The target was the THAP4-like heme-binding beta-barrel domain-containing protein from Eptatretus burgeri.

Target sequence: MLRKNGTEKMHVDMKTRSMTSGCLERSVSWWFNLDVGNNINSSLNSLPLHPDVAHLEWLLGHWESKTLGQGTYPTIKSFHYHEQANFTHCGQPLLDYAFYAFHGDTGRPLHREVGFLRPRAGTDQIALIGAQNTGLSIVEEGEVRGKEITLTSHSVSRITFGKEPRVVKTKRILSLDQDGKLRQCFSMATSNQEMRPHLEITYCRLSQMLSRVTEKWDMVL

Starting minibinder sequence: SERQRRIDEFLDKYGAETVAASLRIIARAIENQSNPPPGAVEANRQYSRAIEILFALIELLDELL

This is the structural model for those sequences.
């Protein structure tokens, strides 16, 4: 048992510390020093979500991979990477997206892809229009069914001085699972290889993770 | 006290101040709808560390409940 003359350990049940004789700070807010949980609003985006993309609201936000994607990348299995997936809007009938990969140990940027998700109003159809820092430009088309988007390449273009082999076809699935995690499965065919899985990655919504921490911390306390 | 022991081990591993700072980094990213710029290598390294801590904390809390 520690002496009471100056320093006391934090106890597991921090909600009840006021009940334990005036030990130090009590709430999750104190030692986290956070104002989080239900405050997900951003003052940077004041435009309402366009009704034509209302069925895509489940994508909006910042998504993070805890661990590196465990795809079939033949050349990068020797290290880990962290990937961010961001979906935003500016009130137009489409979403902006960005997938950014970083070296997990150093923070240096790796693969990057940016573009738009554009549904066809009044239908289940959706398109992805994107560009990668590898010099690739793609248009993918497909369907939204519930909280699952399935896309196949309509056109694939690349810079003339890019590396071989060339990507010639893509398939992509974006889906939300019952735990609220976003899964991306990406397959591609190249000039010298048939369609094969290339990347499978799971993301957690950052705001939801932080809310879960504050909720569960209160329950432990 | 098993619950208390598990929390003490977690805070010993990461540091209570580091955990708090990591959660503030994450909260600011949510509030600003932005991540560090791709070229801000050290900021992204710290952000990746904060994400790791967040996942570990969720896992701990899930086990305690």
């Amino acid at each position: 048992m520690l002496r009471k003359n100056g320093t006391e350990k934090m106890h597991v049940d921090m909600k009840t510390r006021s009940m334990t004789s005036g030990c130090l700070e009590r709430s999750v807010s104190w030692w986290f020093n956070l104002d989080v949980g239900n405050n997900i609003n951003s003052s940077l985006n004041s435009l309402p979500l366009h009704p034509d993309v209302a069925h895509l609201e489940w994508l909006l936000g910042h998504w993070e991979s805890k661990t590196l994607g465990q795809g079939t990348y033949p050349t990068i299995k020797s290290f880990h990477y962290h990937e961010q997936a961001n979906f935003t809007h500016c009130g137009q009938p489409l979403l902006d997206y960005a997938f950014y990969a970083f070296h997990g140990d150093t923070g240096r940027p790796l693969h990057r892809e940016v573009g738009f998700l554009r549904p066809r109003a009044g239908t289940d159809q959706i398109a992805l229009i994107g560009a990668q820092n590898t010099g690739l430009s793609i248009v993918e088309e497909g369907e939204v069914r519930g909280k699952e988007i399935t896309l196949t390449s309509h056109s694939v273009s690349r810079i003339t001085f890019g590396k071989e082999p060339r990507v010639v076809k893509t398939k992509r699935i974006l889906s939300l699972d019952q735990d609220g995690k976003l899964r991306q499965c990406f397959s591609m065919a190249t000039s010298n290889q048939e369609m094969r899985p290339h990347l499978e990655i799971t993301y957690c919504r950052l705001s939801q993770m932080l809310s879960r921490v504050t909720e569960k911390w209160d329950m432990v306390l | 006290s098993e619950r208390q022991r598990r929390i003490d081990e977690f805070l010993d591993k990461y540091g209570a101040e580091t955990v708090a700072a990591s959660l503030r980094i994450i909260a600011r990213a949510i509030e600003n709808q932005s991540n560090p710029p791709p070229g801000a290598v050290e900021a992204n390294r710290q952000y990746s560390r904060a994400i790791e801590i967040l996942f570990a904390l969720i896992e701990l809390l899930d086990e305690l409940l």

All structures and effects on binding described here were computed, and none was tested by experiment.

## Candidate 1: positions 47 and 58

The first mutations were Tyr47 to His and Ile58 to Leu, both in the binder's third helix. Tyr47 had hydrogen-bonded to target Glu64 and lain against His82, while Ile58 had touched target Met209 and Val213.

After these mutations, the binder was predicted to bind tighter, and both were kept. His47 preserved the hydrogen bond with a smaller ring, and Leu58 also reached target Arg212, although binder Asp62 lost its salt bridge to that arginine. Either mutation could have supplied the gain.

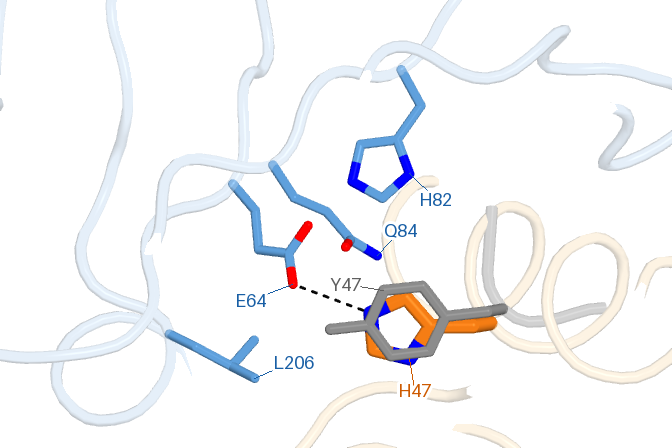
Tyr47 to His near target Glu64, His82 and Gln84, with the old side chain gray, the new one orange and target residues blue. Each close-up shows one of several predicted models, with close polar atoms joined by dashes; the text goes by what most predictions agree on, which may be fewer bonds.

## Candidate 2: positions 7, 27 and 54

This candidate combined Ile7 to Leu, Ala27 to Tyr and Leu54 to Met, one in each binder helix. Ile7 had rested on target Trp217, Ala27 had grazed Val36 and Leu210, and Leu54 had met Met209 and Val213.

The modeled hold on the target was neither tighter nor looser, and the mutations were dropped. Tyr27 spread over target residues 34 to 36 and hydrogen-bonded to the Asp35 backbone, but Leu7 traded Trp217 for Val220 and Met54 lost Val213. Gains and losses may have canceled.

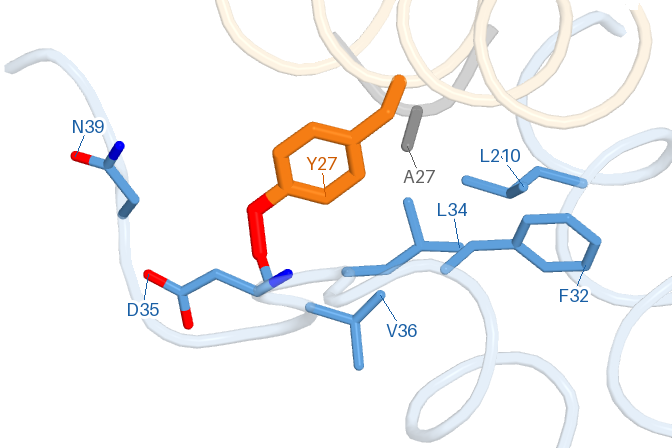
Ala27 to Tyr near target Leu34, Asp35, Val36 and Leu210.

## Candidate 3: positions 30, 32 and 55

Ile30 to Phe and Asn32 to Ser altered the second helix, and Phe55 to Val the third. On the target, Ile30 had contacted Leu206, Ser207 and Leu210, Asn32 had brushed Leu44, and Phe55 had covered Ser65, Lys66, Cys204 and Met209.

Carrying these mutations, the modeled complex appeared far less stable than the best design so far. The binder could not be placed reliably. Crowding at position 30 or a gap left by the ring at 55 could have been responsible.

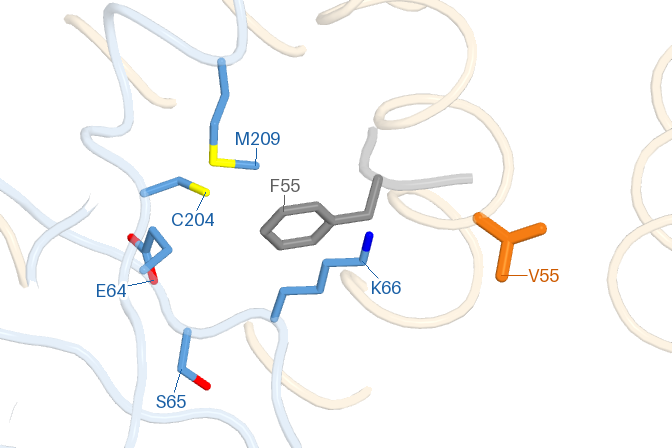
Phe55 to Val, laid onto the earlier design's pose, near target Ser65, Lys66, Cys204 and Met209.

## Candidate 4: positions 23, 26 and 30

The second helix received Leu23 to Glu, Ile26 to Ala and Ile30 to Arg. Leu23 had only skimmed target Val28 and Leu210, whereas both isoleucines had leaned on Leu206.

The predicted verdict was greatly reduced binding. The binder shifted, Glu23 met target Trp30, Ala26 made only glancing contacts, and Arg30 found no steady partner. Adding charges and removing hydrophobic bulk probably suited this leucine-rich surface poorly.

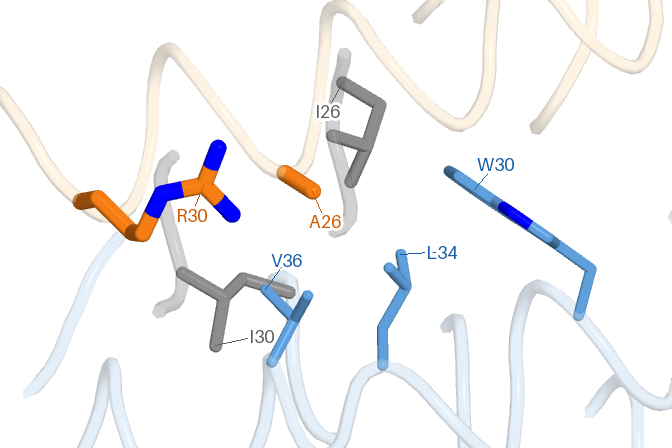
Ile30 to Arg and Ile26 to Ala, with the old binder laid onto the new pose, near target Trp30, Leu34 and Val36.

## Candidate 5: position 51

The only mutation was Ile51 to Val, in the third helix, where isoleucine had pressed against target Glu64 and His82.

With valine, predicted binding improved, making this the best design so far. Val51 retained only the Glu64 contact. Lost contact does not itself explain a gain, but a side chain shorter by one carbon may have fitted more easily against the target's strands.

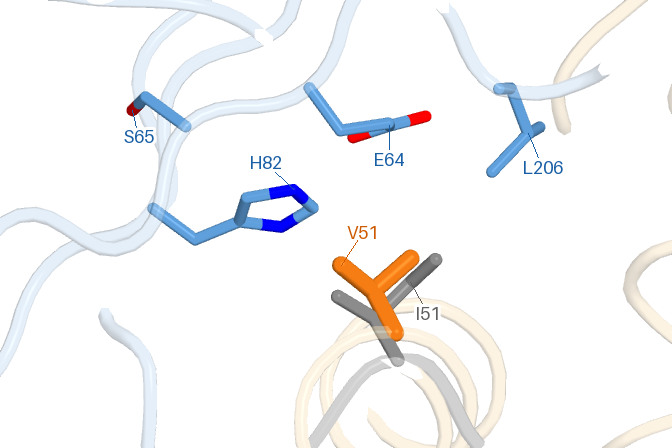
Ile51 to Val near target Glu64, Ser65 and His82.

## Candidate 6: positions 8, 19 and 30

Asp8 to Glu in the first helix accompanied Val19 to Tyr and Ile30 to Leu in the second. Asp8 had formed a salt bridge with target Arg26, Val19 had touched Trp31, and Ile30 had sat against Leu206, Ser207 and Leu210.

After these mutations, the binder was expected to bind far more loosely. Its pose shifted, the salt bridge vanished, Tyr19 lay against target Leu24, and binder Ser48 lost its hydrogen bond to target His82. Leu30 kept its partners and added Ile40, so the damage may have begun elsewhere.

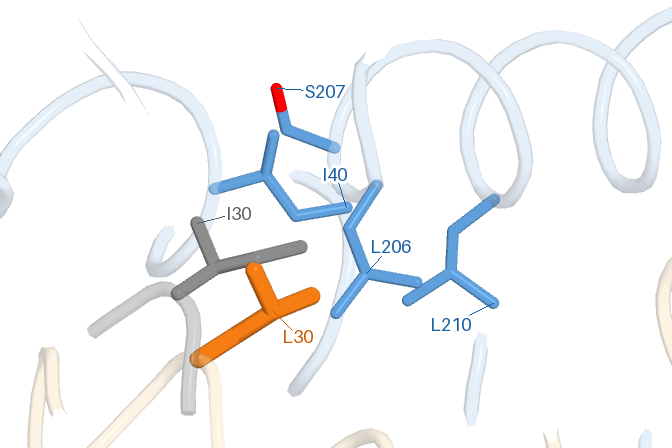
Ile30 to Leu near target Ile40, Leu206, Ser207 and Leu210.

## Candidate 7: position 34

Ser34 to Ala removed a hydroxyl from the loop after the second helix, where serine had made slight contact with target His62.

The modeled hold on the target became looser. Ala34 had no steady partner, the backbone of binder Gln33 lost its hydrogen bond to target His62, and binder Pro38 left target Tyr100. Serine may have helped shape the loop for its neighbors.

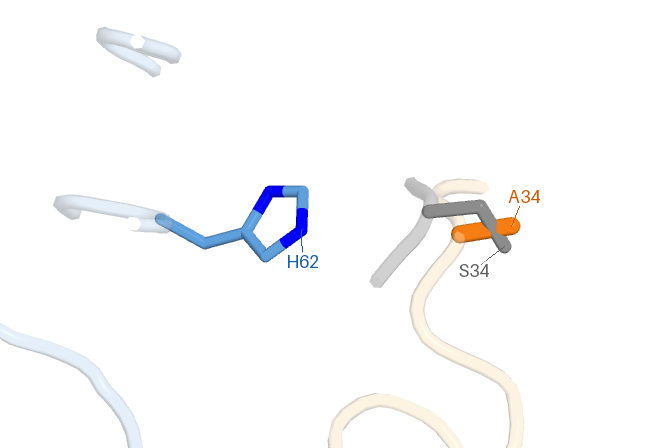
Ser34 to Ala near target His62.

## Candidate 8: positions 26 and 54

Ile26 to Lys and Leu54 to Asp placed charges in the second and third helices. Ile26 had touched target Leu206, and Leu54 had touched Met209, Leu210 and Val213.

Carrying both, the complex was predicted to be much less stable than the best design so far. No dependable pose emerged. Burying charge against a hydrophobic helix is costly, which could explain the result through either mutation.

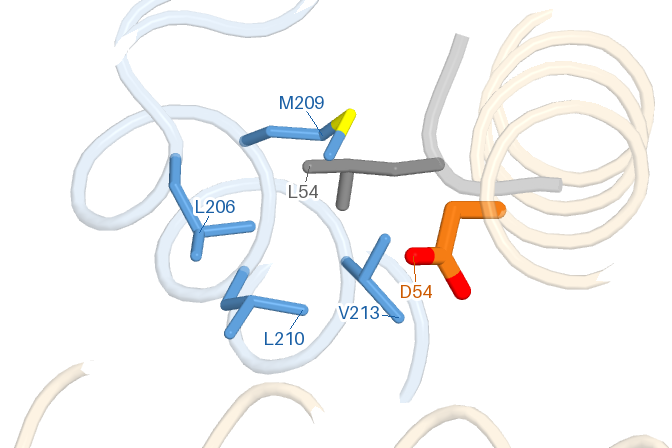
Leu54 to Asp near target Leu206, Met209, Leu210 and Val213.

## Candidate 9: positions 31 and 54

Glu31 to Leu, in the second helix, was paired with Leu54 to Tyr. Glu31 had grazed target Val36, Ile40 and Leu44, while Leu54 had rested on Met209, Leu210 and Val213.

The computed verdict was reduced binding. Leu31 engaged target Asp35, Val36 and Asn39, and Tyr54 hydrogen-bonded to the Met209 backbone. However, the binder shifted and lost contacts with target Trp217, Leu206 and Tyr100, perhaps to accommodate the new ones.

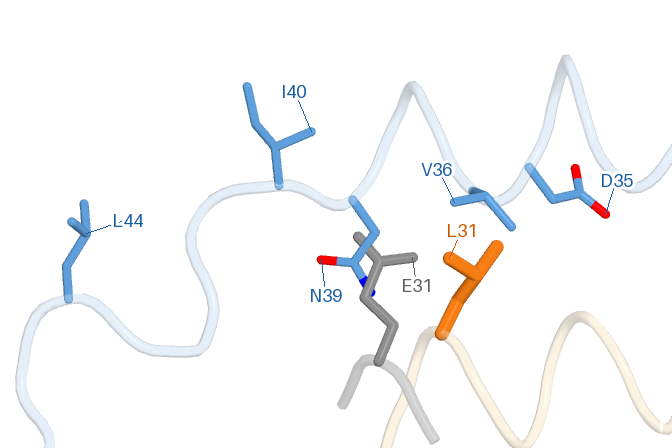
Glu31 to Leu near target Asp35, Val36, Asn39, Ile40 and Leu44.

## Candidate 10: positions 38, 47 and 51

The loop mutation Pro38 to Ile came with two reversions, His47 to Tyr and Val51 to Ile. Pro38 had contacted target Tyr100 and Arg112, and the other two had engaged Glu64.

With these mutations, predicted binding weakened. Ile38 added target Pro109 and Tyr47 added a hydrogen bond to His62, but the pose moved and binder Gln33 lost its own bond to that histidine. Restoring Ile51 probably contributed, given candidate 5.

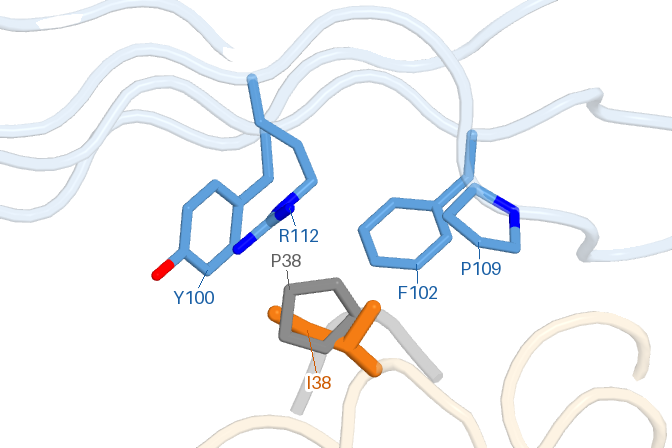
Pro38 to Ile near target Tyr100, Phe102, Pro109 and Arg112.

## Candidate 11: positions 44 and 51

Asn44 to Val and Val51 to Asn exchanged polar and nonpolar side chains in the third helix. Asn44 had lain against target Phe102 and Gly107, and Val51 against Glu64.

After the exchange, the binder was predicted to bind much more loosely. Both positions kept their partners, and Asn51 even hydrogen-bonded to the backbone of target Ser65, so the contacts did not explain the decline. Stripping water from the Asn51 amide may have cost more than the bond returned.

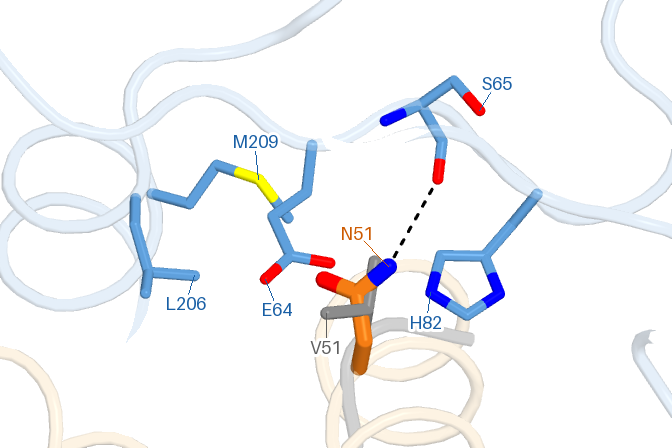
Val51 to Asn near target Glu64, Ser65 and His82.

## Candidate 12: positions 35, 44 and 48

Asn35 to Gly in the loop joined Asn44 to Gln and Ser48 to Arg in the third helix. Asn35 had hydrogen-bonded to target Gln84, Asn44 had touched Phe102 and Gly107, and Ser48 had hydrogen-bonded to His82.

The modeled hold on the target became tighter, and all three mutations were carried forward. Gly35 gave up the bond to target Gln84, and Gln44 took it over. Arg48 formed a salt bridge with target Glu64, hydrogen-bonded to the Ser65 backbone and lay against His82. The longer side chains probably reached these polar groups better, though no mutation was tested alone.

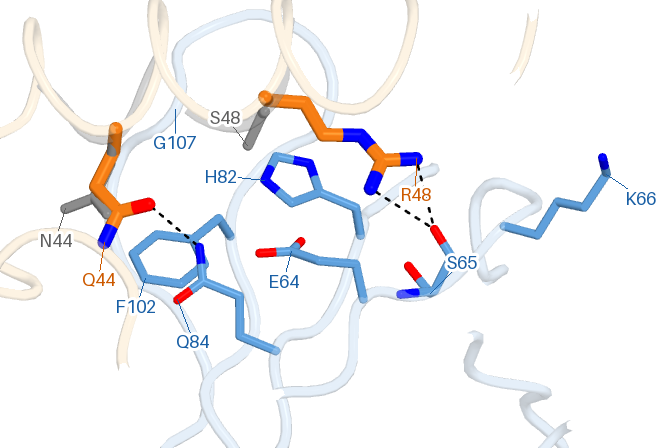
Ser48 to Arg and Asn44 to Gln near target Glu64, Ser65, His82, Gln84 and Phe102.

## Candidate 13: position 54

Leu54 to Asn put a neutral amide where leucine had met target Met209, Leu210 and Val213.

Carrying asparagine, the modeled complex appeared about as stable as the best design so far, and leucine was retained. Asn54 touched only target Met209, suggesting that leucine's other contacts were dispensable.

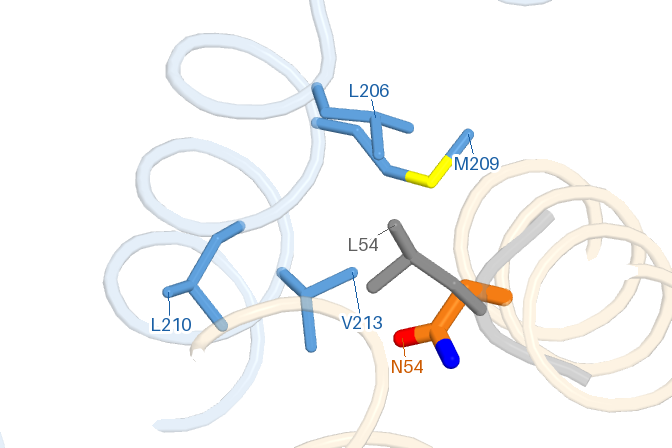
Leu54 to Asn near target Met209, Leu210 and Val213.

## Candidate 14: position 31

Glu31 to Asp shortened a second-helix side chain that had rested on target Leu44.

The predicted verdict was essentially unchanged binding, and glutamate stayed. Asp31 merely brushed target Gly37 and Asn39, so the Leu44 contact had probably contributed little.

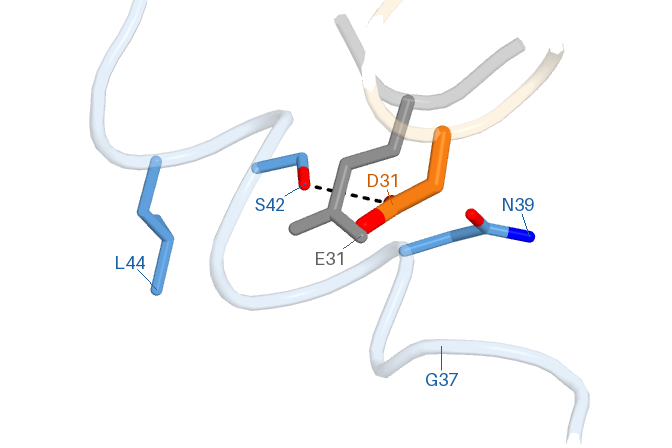
Glu31 to Asp near target Gly37, Asn39 and Leu44.

## Candidate 15: positions 23 and 48

This candidate carried Leu23 to Lys and Arg48 to Tyr. Leu23 had skimmed target Leu210, while Arg48 had engaged Glu64, Ser65 and His82.

With these mutations, computed binding weakened. Lys23 gained a hydrogen bond to the backbone of target Trp31, but Tyr48 kept only the His82 contact, and binder Pro38 left target Tyr100 and Phe102. Losing arginine's salt bridge and hydrogen bond was a plausible cause.

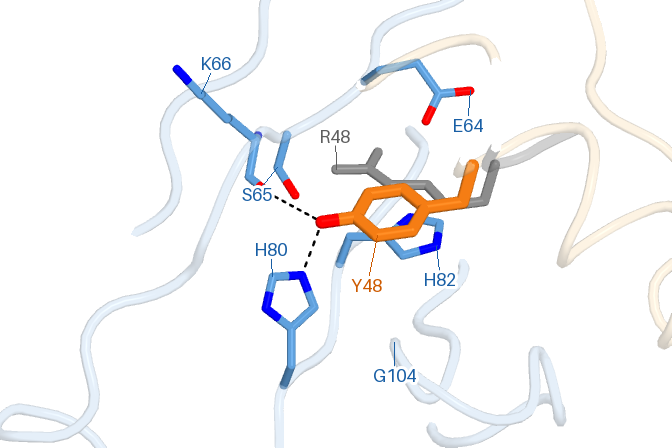
Arg48 to Tyr near target Glu64, Ser65 and His82.

## What the predictions favored

Candidate 12 was the best overall, with much better predicted binding than the starting design. It carried Asn35 to Gly, Asn44 to Gln, Tyr47 to His, Ser48 to Arg, Ile51 to Val and Ile58 to Leu.

Final sequence: SERQRRIDEFLDKYGAETVAASLRIIARAIENQSGPPPGAVEAQRQHRRAVEILFALLELLDELL

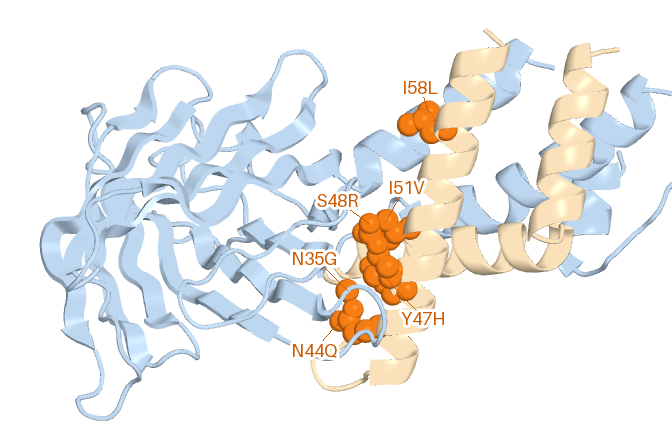
The final complex, with the target pale blue, the binder pale orange and side chains that differ from the start as orange spheres.

Against the target's helical stretch from Leu206 to Val220, the predictions favored a hydrophobic face. Binder Ile26 and Ile30 covered target Leu206 and Leu210, and Phe55 covered Cys204 and Met209. Binder Ile7 and leucines 57, 58, 61, 64 and 65 lined the remainder, with Asp62 pairing with target Lys216. Position 54 tolerated a neutral polar side chain.

Against the target's strands, the predictions favored polar side chains of suitable reach: binder Gln44 for target Gln84, and binder His47 and Arg48 for target Glu64. Beside them, a small nonpolar Val51 and the loop's Ser34 each had support from a single mutation.

The predictions argued against charges at binder positions 26, 30 and 54, replacing Ile30, and shrinking Phe55, although these were only tried in combinations. They also gave little reason to add contacts at the expense of the existing pose.